# Fitting a nanobody to a STAS domain

The starting design is a nanobody (VHH) that sits with its CDR2 against a strand and a neighbouring helix of its target, a STAS domain-containing protein from Rhodobacterales. All structures and binding outcomes here come from computation, and none has been measured.

Target sequence: MSDTTLSLDPKLDLRAAAPLKDAILELRGQDLTLDAAGVTHLGALGLQVIRAAAKTWAADGKTLDLINASNECEDQMILLGFSSKTICQWEAV

Starting binder sequence: QLQLVESGGGLVQAGGSMRLSCAASRNIIIADMGWHRQAPGKQRELVAKILYGFAVYADSVKGRFTISRDNTKNTVYLQMNSLKVEDTAVYYCAARPSGGYDPYWGQGTQVTVSS

Predicted structure:
Amino acid sequence: MSDTTLSLDPKLDLRAAAPLKDAILELRGQDLTLDAAGVTHLGALGLQVIRAAAKTWAADGKTLDLINASNECEDQMILLGFSSKTICQWEAV
Amino acid sequence: QLQLVESGGGLVQAGGSMRLSCAASRNIIIADMGWHRQAPGKQRELVAKILYGFAVYADSVKGRFTISRDNTKNTVYLQMNSLKVEDTAVYYCAARPSGGYDPYWGQGTQVTVSS
């Protein structure tokens, strides 16, 4: 069974949050990889969309991963308390 | 009501390249547009699409195929590189207007990759 990859836009800010949410939710029900190779800016709302997706995918029993983050993108995640390894992880309470 | 004008396809050797294009007949907002493929005896599967502006790929083609869109037209292009025999299939253009549920489908284009 093939996994699916969504290529993230360069700027994941306020303007991108709604279309990113819509794209991710339409891909619900399958394993999904987010390709961050092109990301130059990760805003708080973009991060929140990815975190909400992590919760949804965990509840569905499907995998969500983020790959190819640049050093700049990784630094932005770290400032917000995450990393490329943890941003898609969701632990049940 | 939405018609899709497909072009490209044909026979190519393994390792070769091919480009497909698909244009929507009307200038309306398209939520997703791209290609699915169906090999003999297989279910139709996503290849690549532009979904709310984001490129989406099946992992079997990621890194070999590139989907792009002409921002001034409802036209998408699929550049297929490093083709494998396993890529042999009928490739169908699909486009779903914004707010719509079901996509419109093209007639399909045969792509045959010979070893």

Numbering is sequential along each chain and follows no antibody scheme. The binder's Leu51, Tyr52, Phe54 and Val56 cover a patch formed by the target helix (Pro19 to Leu27) and nearby Leu6, Leu8 and Asp9. Binder Ala55, Tyr57 and Asp59 pair their backbones with target Ser7, Thr5 and Asp3. Salt bridges join binder Lys62 to target Asp35, and binder Arg96 to target Glu26.

Each mutant is made from the template, meaning the best binder design so far, and is compared with it.

## 1. Leu51Asn

Q: What happens when Leu51Asn puts a polar side chain into CDR2?

A: Predicted affinity falls sharply. Leu51 rests against Ala23, Glu26 and Leu27 of the target helix, whereas the mutant has no reliable binding pose. An amide probably loses its water here without finding good hydrogen-bond partners.

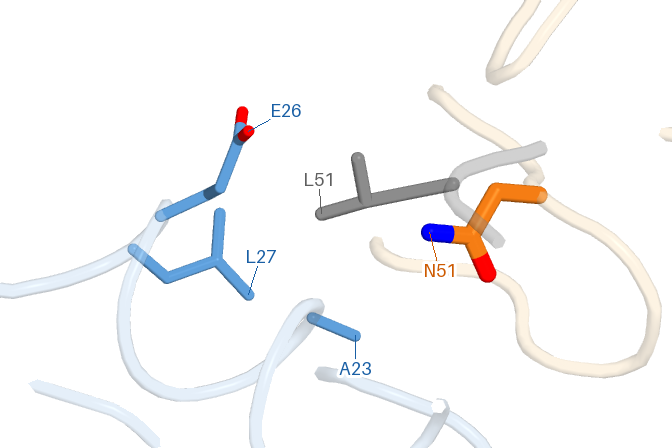
Leu51Asn is overlaid on the template's pose, with the old side chain gray, the new one orange, and target Ala23, Glu26 and Leu27 blue. These views use one predicted model apiece and draw its polar contacts as dashes; the text follows the consensus of the predictions, so the two can differ.

## 2. Tyr52Gly

Q: What does removing the next side chain, with Tyr52Gly, do?

A: It is predicted to be severely damaging. Tyr52 lies across target Pro19, Asp22, Ala23 and Glu26, and hydrogen-bonds to Glu26. With glycine, the binder cannot be placed confidently, likely because the helix loses its cover and the loop becomes more flexible.

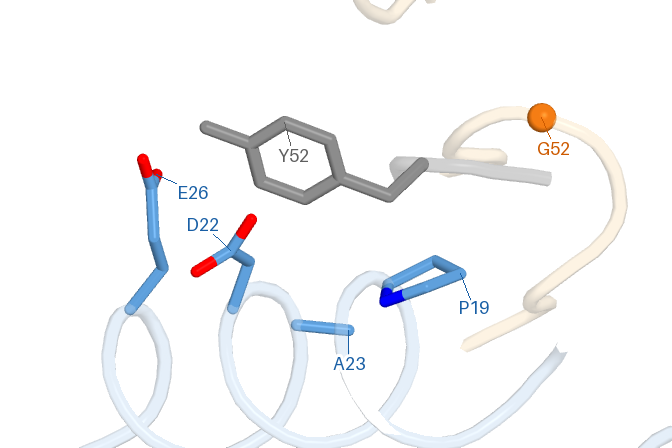
Tyr52Gly is overlaid on the template's pose beside target Pro19, Asp22, Ala23 and Glu26.

## 3. Tyr52Met and Phe54Trp

Q: How do Tyr52Met and Phe54Trp fare together?

A: Predicted binding is greatly reduced, and no dependable pose emerges. Phe54 normally nestles among target Leu6, Leu8, Asp9, Pro19, Leu20 and Ala23. Tryptophan may be too large for that space, while methionine lacks tyrosine's flat face. Either could be responsible.

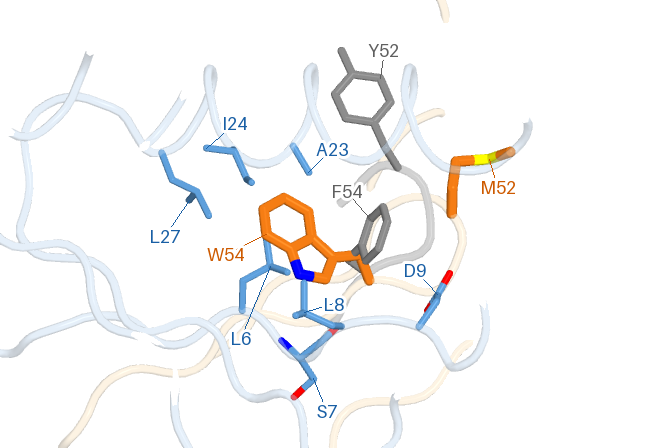
Tyr52Met and Phe54Trp are overlaid near target Leu6, Leu8, Ala23 and Leu27.

## 4. Ile29Asp and Gly100Glu

Q: What follows when Ile29Asp in CDR1 and Gly100Glu in CDR3 add negative charge?

A: Predicted affinity is higher, and this mutant becomes the template. Neither position touches the target steadily, before or after, so the contacts do not explain the gain or show which mutation supplies it.

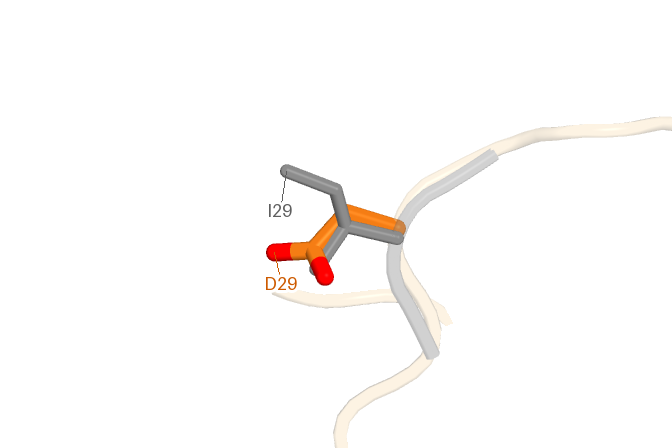
Ile29Asp is shown with no target residue close enough to draw.

## 5. Phe54Ile and Ala58Val

Q: How does CDR2 respond to Phe54Ile with Ala58Val?

A: The pair is predicted to diminish binding greatly, leaving the pose uncertain. Ala58 only grazes target Asp3, while Phe54 reaches both strand and helix. The shorter isoleucine may fail to span that gap, although valine could also disturb the binder's backbone.

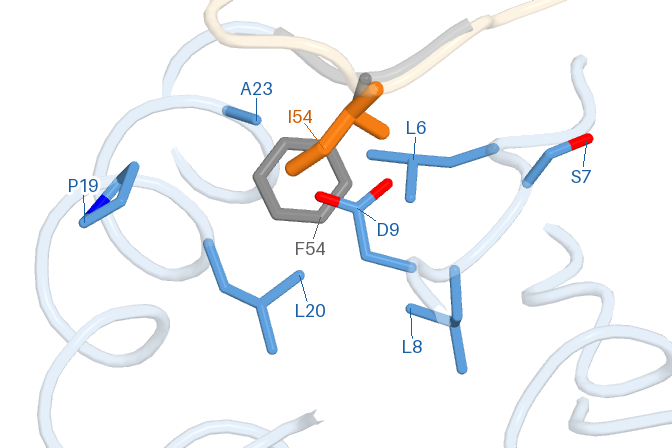
Phe54Ile is overlaid among target Leu6, Leu8, Pro19, Leu20 and Ala23.

## 6. Tyr101Leu

Q: What is the effect of Tyr101Leu, which removes a ring from CDR3?

A: Predicted binding is essentially unchanged, and the template keeps Tyr101. Neither side chain makes lasting contact with the target, which may be why the exchange matters little.

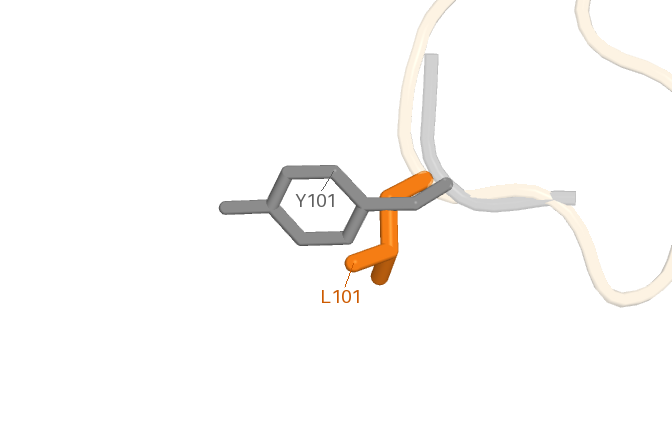
Tyr101Leu is shown with no target residue in drawing range.

## 7. Asp29Ala and Asp32Glu

Q: What comes of altering the CDR1 acids with Asp29Ala and Asp32Glu?

A: Predicted affinity is far lower, with no trustworthy pose. Binder Asp32 already sits near the like charge of target Glu26, and a longer glutamate might increase the repulsion. Asp29 has no steady target contact, but its loss may contribute indirectly.

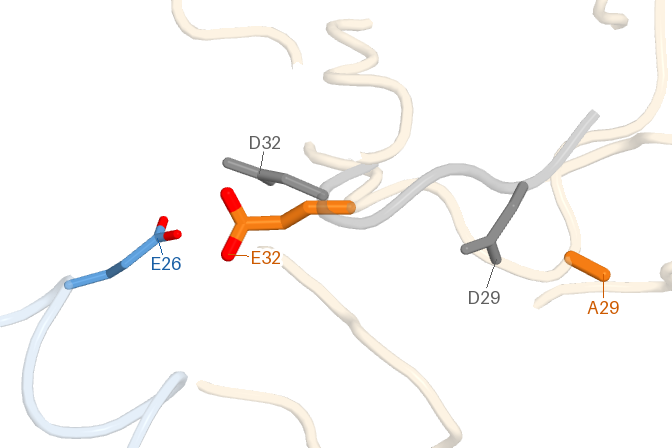
Asp29Ala and Asp32Glu are overlaid on the template's pose with target Glu26.

## 8. Tyr52Lys and Tyr57Arg

Q: What if Tyr52Lys and Tyr57Arg bring positive charges to this acidic target?

A: Predicted binding is reduced. Lys52 touches only target Asp22, giving up the ring's broad coverage of the helix. Arg57 keeps the backbone bond to target Thr5, leans against it and forms a salt bridge with Asp35. Meanwhile, binder Lys62 loses its contacts with those same residues, and binder Asp59 loses its bond to the Thr5 backbone. The new bridge thus seems merely to replace an existing one.

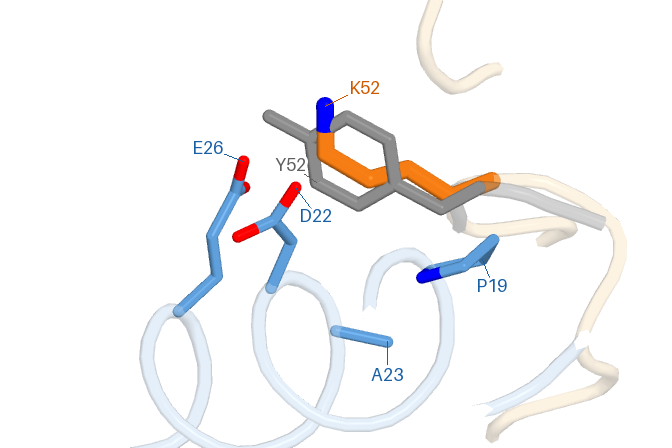
Tyr52Lys appears beside target Pro19, Asp22, Ala23 and Glu26.

## 9. Lys49Trp

Q: How does Lys49Trp, at the start of CDR2, affect binding?

A: It is predicted to be highly damaging. Lys49 just brushes target Leu27, yet the mutant finds no convincing pose. A rigid, bulky indole may crowd the interface or distort CDR2 where flexible lysine fits.

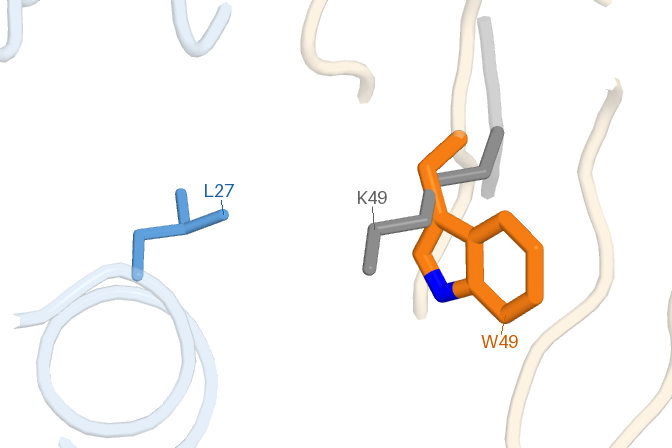
Lys49Trp is overlaid on the template's pose next to target Leu27.

## 10. Tyr57Leu

Q: What does Tyr57Leu do on its own?

A: Predicted affinity falls steeply. The backbone hydrogen bond to target Thr5 survives, so the contacts leave the loss unexplained. A side chain can evidently matter even where the visible contact runs through the backbone.

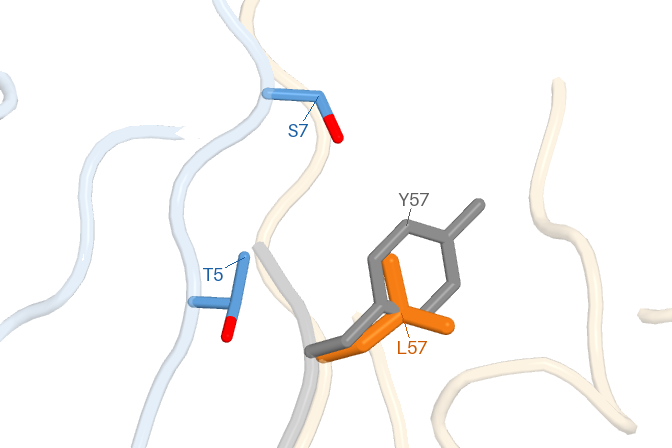
Tyr57Leu appears with target Thr5 and Ser7.

## 11. Tyr52Val and Phe54Val

Q: What results when Tyr52Val and Phe54Val exchange rings for branched side chains?

A: Predicted binding is much reduced, and the binder's placement becomes uncertain. Valine is hydrophobic but probably too short to reproduce the rings' reach across the target helix and toward Leu6. The separate effects are unknown.

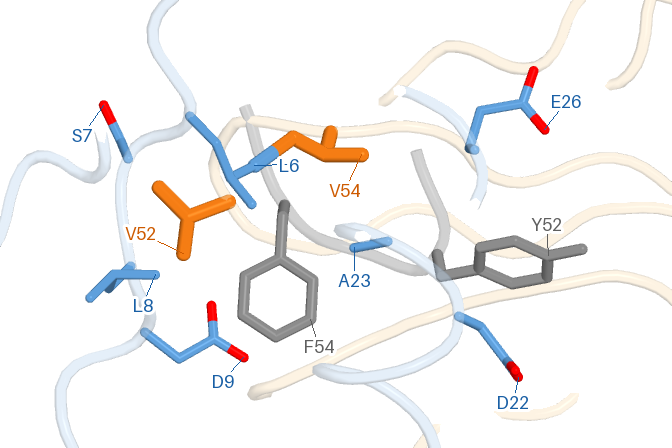
Tyr52Val and Phe54Val appear with target Leu6, Leu8, Asp22, Ala23 and Glu26.

## 12. Phe54Val and Tyr57Gly

Q: How does Phe54Val fare alongside Tyr57Gly, with Tyr52 left in place?

A: This pair is also predicted to be very damaging, with no secure pose. Valine may leave a gap near target Leu6 and Leu20, and glycine may loosen the backbone that pairs with target Thr5.

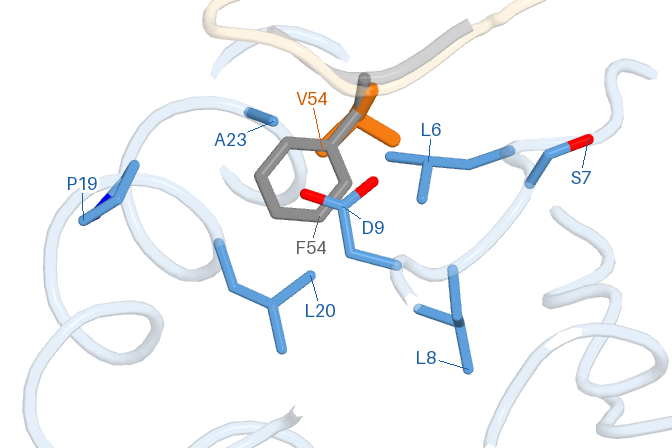
Phe54Val is overlaid among target Leu6, Leu8, Pro19, Leu20 and Ala23.

## 13. Phe54Asn and Tyr57Ser

Q: What about polar residues at those positions, Phe54Asn and Tyr57Ser?

A: Predicted affinity is again far lower, and the pose is unresolved. Asparagine seems a poor match for the target leucines around Phe54, though serine opposite target Thr5 may share the blame.

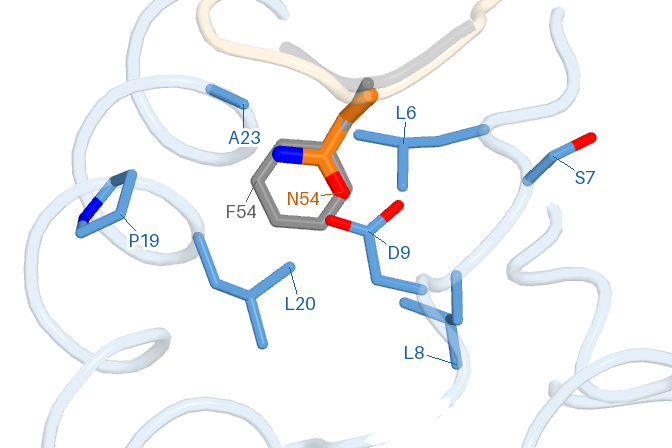
Phe54Asn is overlaid near target Leu6, Leu8, Pro19, Leu20 and Ala23.

## 14. Pro103Leu

Q: What happens with Pro103Leu, near the end of CDR3?

A: The mutation is predicted to be advantageous and joins the template. Neither residue contacts the target consistently. Releasing proline's backbone constraint might let CDR3 settle differently, but the contacts offer no explanation.

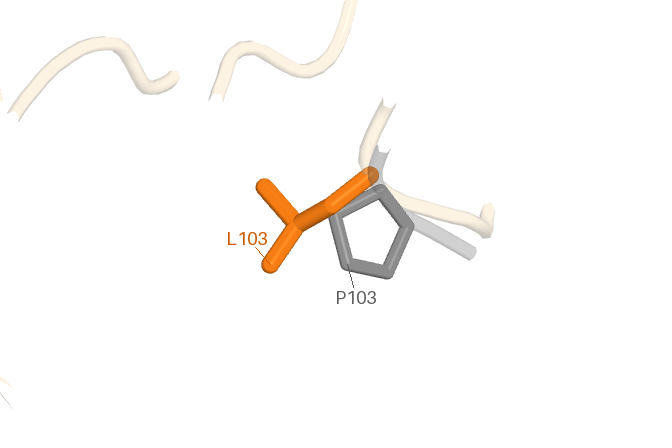
Pro103Leu is shown with no target residue near enough to include.

## 15. Ala55Ile

Q: How does adding hydrophobic bulk to CDR2 through Ala55Ile turn out?

A: It is predicted to diminish binding. Isoleucine keeps alanine's backbone hydrogen bond to target Ser7 and gains no contact. Its bulk may sit awkwardly beside the paired strands, though the contacts reveal no cause.

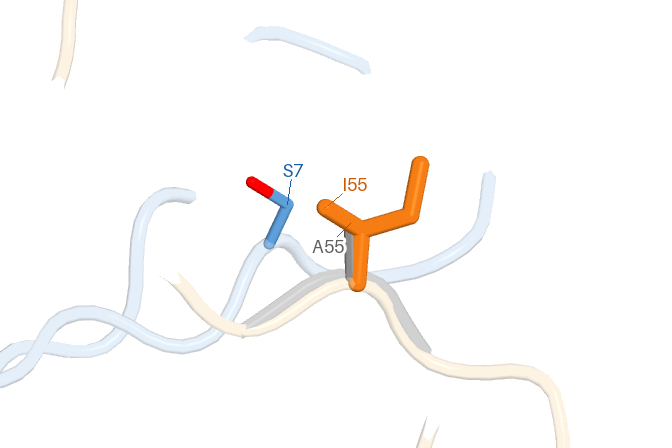
Ala55Ile appears beside target Ser7.

## 16. Gly53Lys and Arg96Lys

Q: What do Gly53Lys in CDR2 and Arg96Lys in CDR3 do together?

A: Predicted affinity falls a long way, and no pose is well supported. Gly53 skims target Asp9 and may permit a turn that lysine strains. Lys96 retains the positive charge but may not reproduce arginine's salt bridge to target Glu26. Either change could account for the loss.

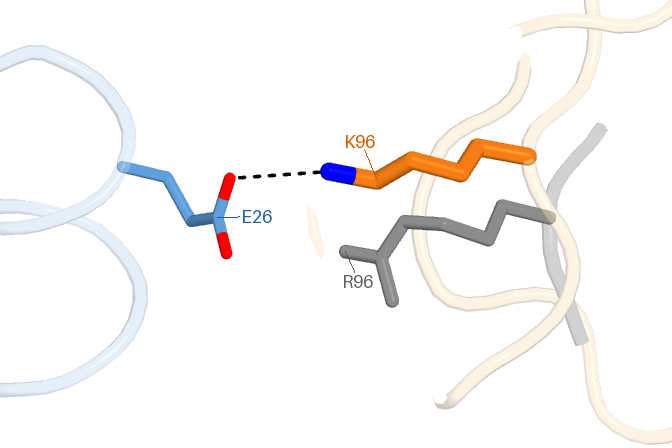
Arg96Lys appears with target Glu26.

## 17. Ala31Val and Tyr52Phe

Q: What is the outcome of Ala31Val in CDR1 combined with Tyr52Phe?

A: Predicted binding is improved, and both mutations enter the template. Phe52 still covers target Pro19, Asp22, Ala23 and Glu26 but loses the hydrogen bond to Glu26, suggesting that the ring matters more than the hydroxyl. Position 31 has no steady target contact either way. Neither mutation can be credited alone.

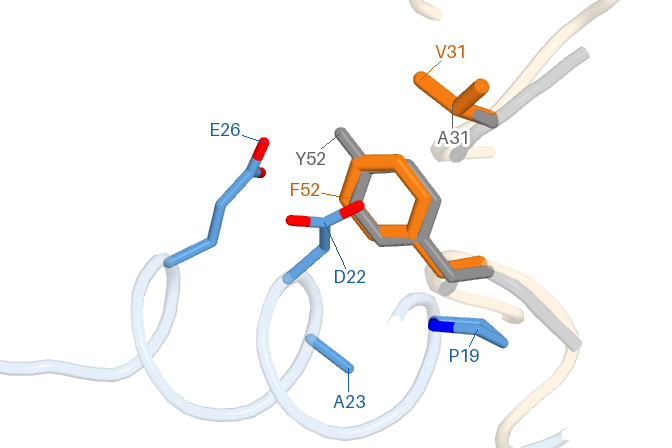
Ala31Val and Tyr52Phe appear with target Pro19, Asp22, Ala23 and Glu26.

## 18. Phe52Trp and Arg96Asp

Q: What if Phe52Trp enlarges the ring while Arg96Asp reverses a charge?

A: The combination is predicted to be strongly damaging and yields no reliable pose. Aspartate cannot form arginine's salt bridge with target Glu26 and probably repels it. Tryptophan may also fit the helix less well than phenylalanine.

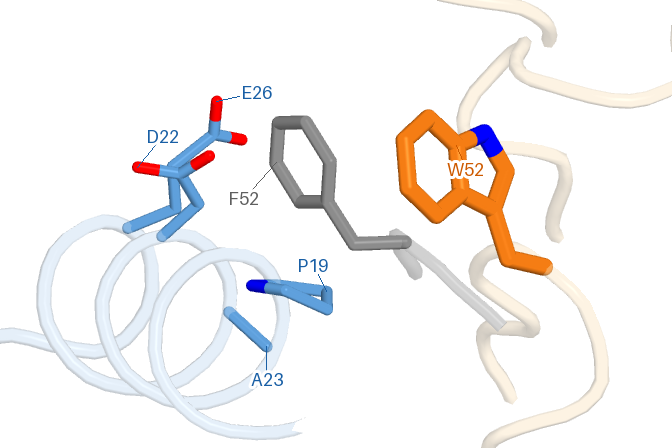
Phe52Trp is overlaid beside target Pro19, Asp22, Ala23 and Glu26.

## The final design and what the target wants

The best design overall is mutant 17, which carries Ile29Asp, Ala31Val, Tyr52Phe, Gly100Glu and Pro103Leu. Its predicted affinity is far higher than the starting design's, and its interface is modelled with confidence.

Final binder sequence: QLQLVESGGGLVQAGGSMRLSCAASRNIDIVDMGWHRQAPGKQRELVAKILFGFAVYADSVKGRFTISRDNTKNTVYLQMNSLKVEDTAVYYCAARPSGEYDLYWGQGTQVTVSS

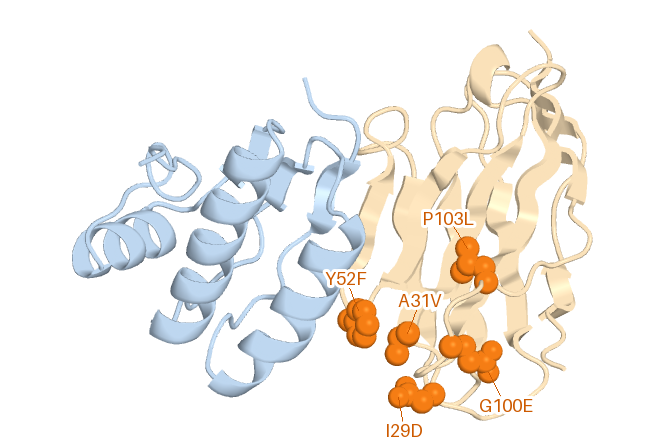
The final complex has the target pale blue and the binder pale orange, with side chains that differ from the start as orange spheres.

The predictions favor a hydrophobic CDR2 face. Binder Leu51 covers target Ala23 and Leu27, and binder Val56 meets target Leu6 and Leu27. Phenylalanine or tyrosine at 52 lies along the helix, and Phe54 fits between helix and strand, although its replacements are all tested alongside other mutations.

The favored designs also keep backbone pairing from binder positions 55, 57 and 59 to target Ser7, Thr5 and Asp3, with a small alanine at 55, tyrosine at 57 and a hydrogen-bonding aspartate at 59. Positive Lys62 and Arg96 on the binder meet target Asp35 and Glu26.

The predictions disfavor small or polar replacements on the hydrophobic face, extra bulk at 49 or 55, and leucine at 57. Paired mutations also suggest caution with tryptophan at 52 or 54, with replacing Gly53, and with acids near target Glu26. Every predicted gain preserves the CDR2 packing and includes a change in CDR1 or CDR3, away from steady contact with the target.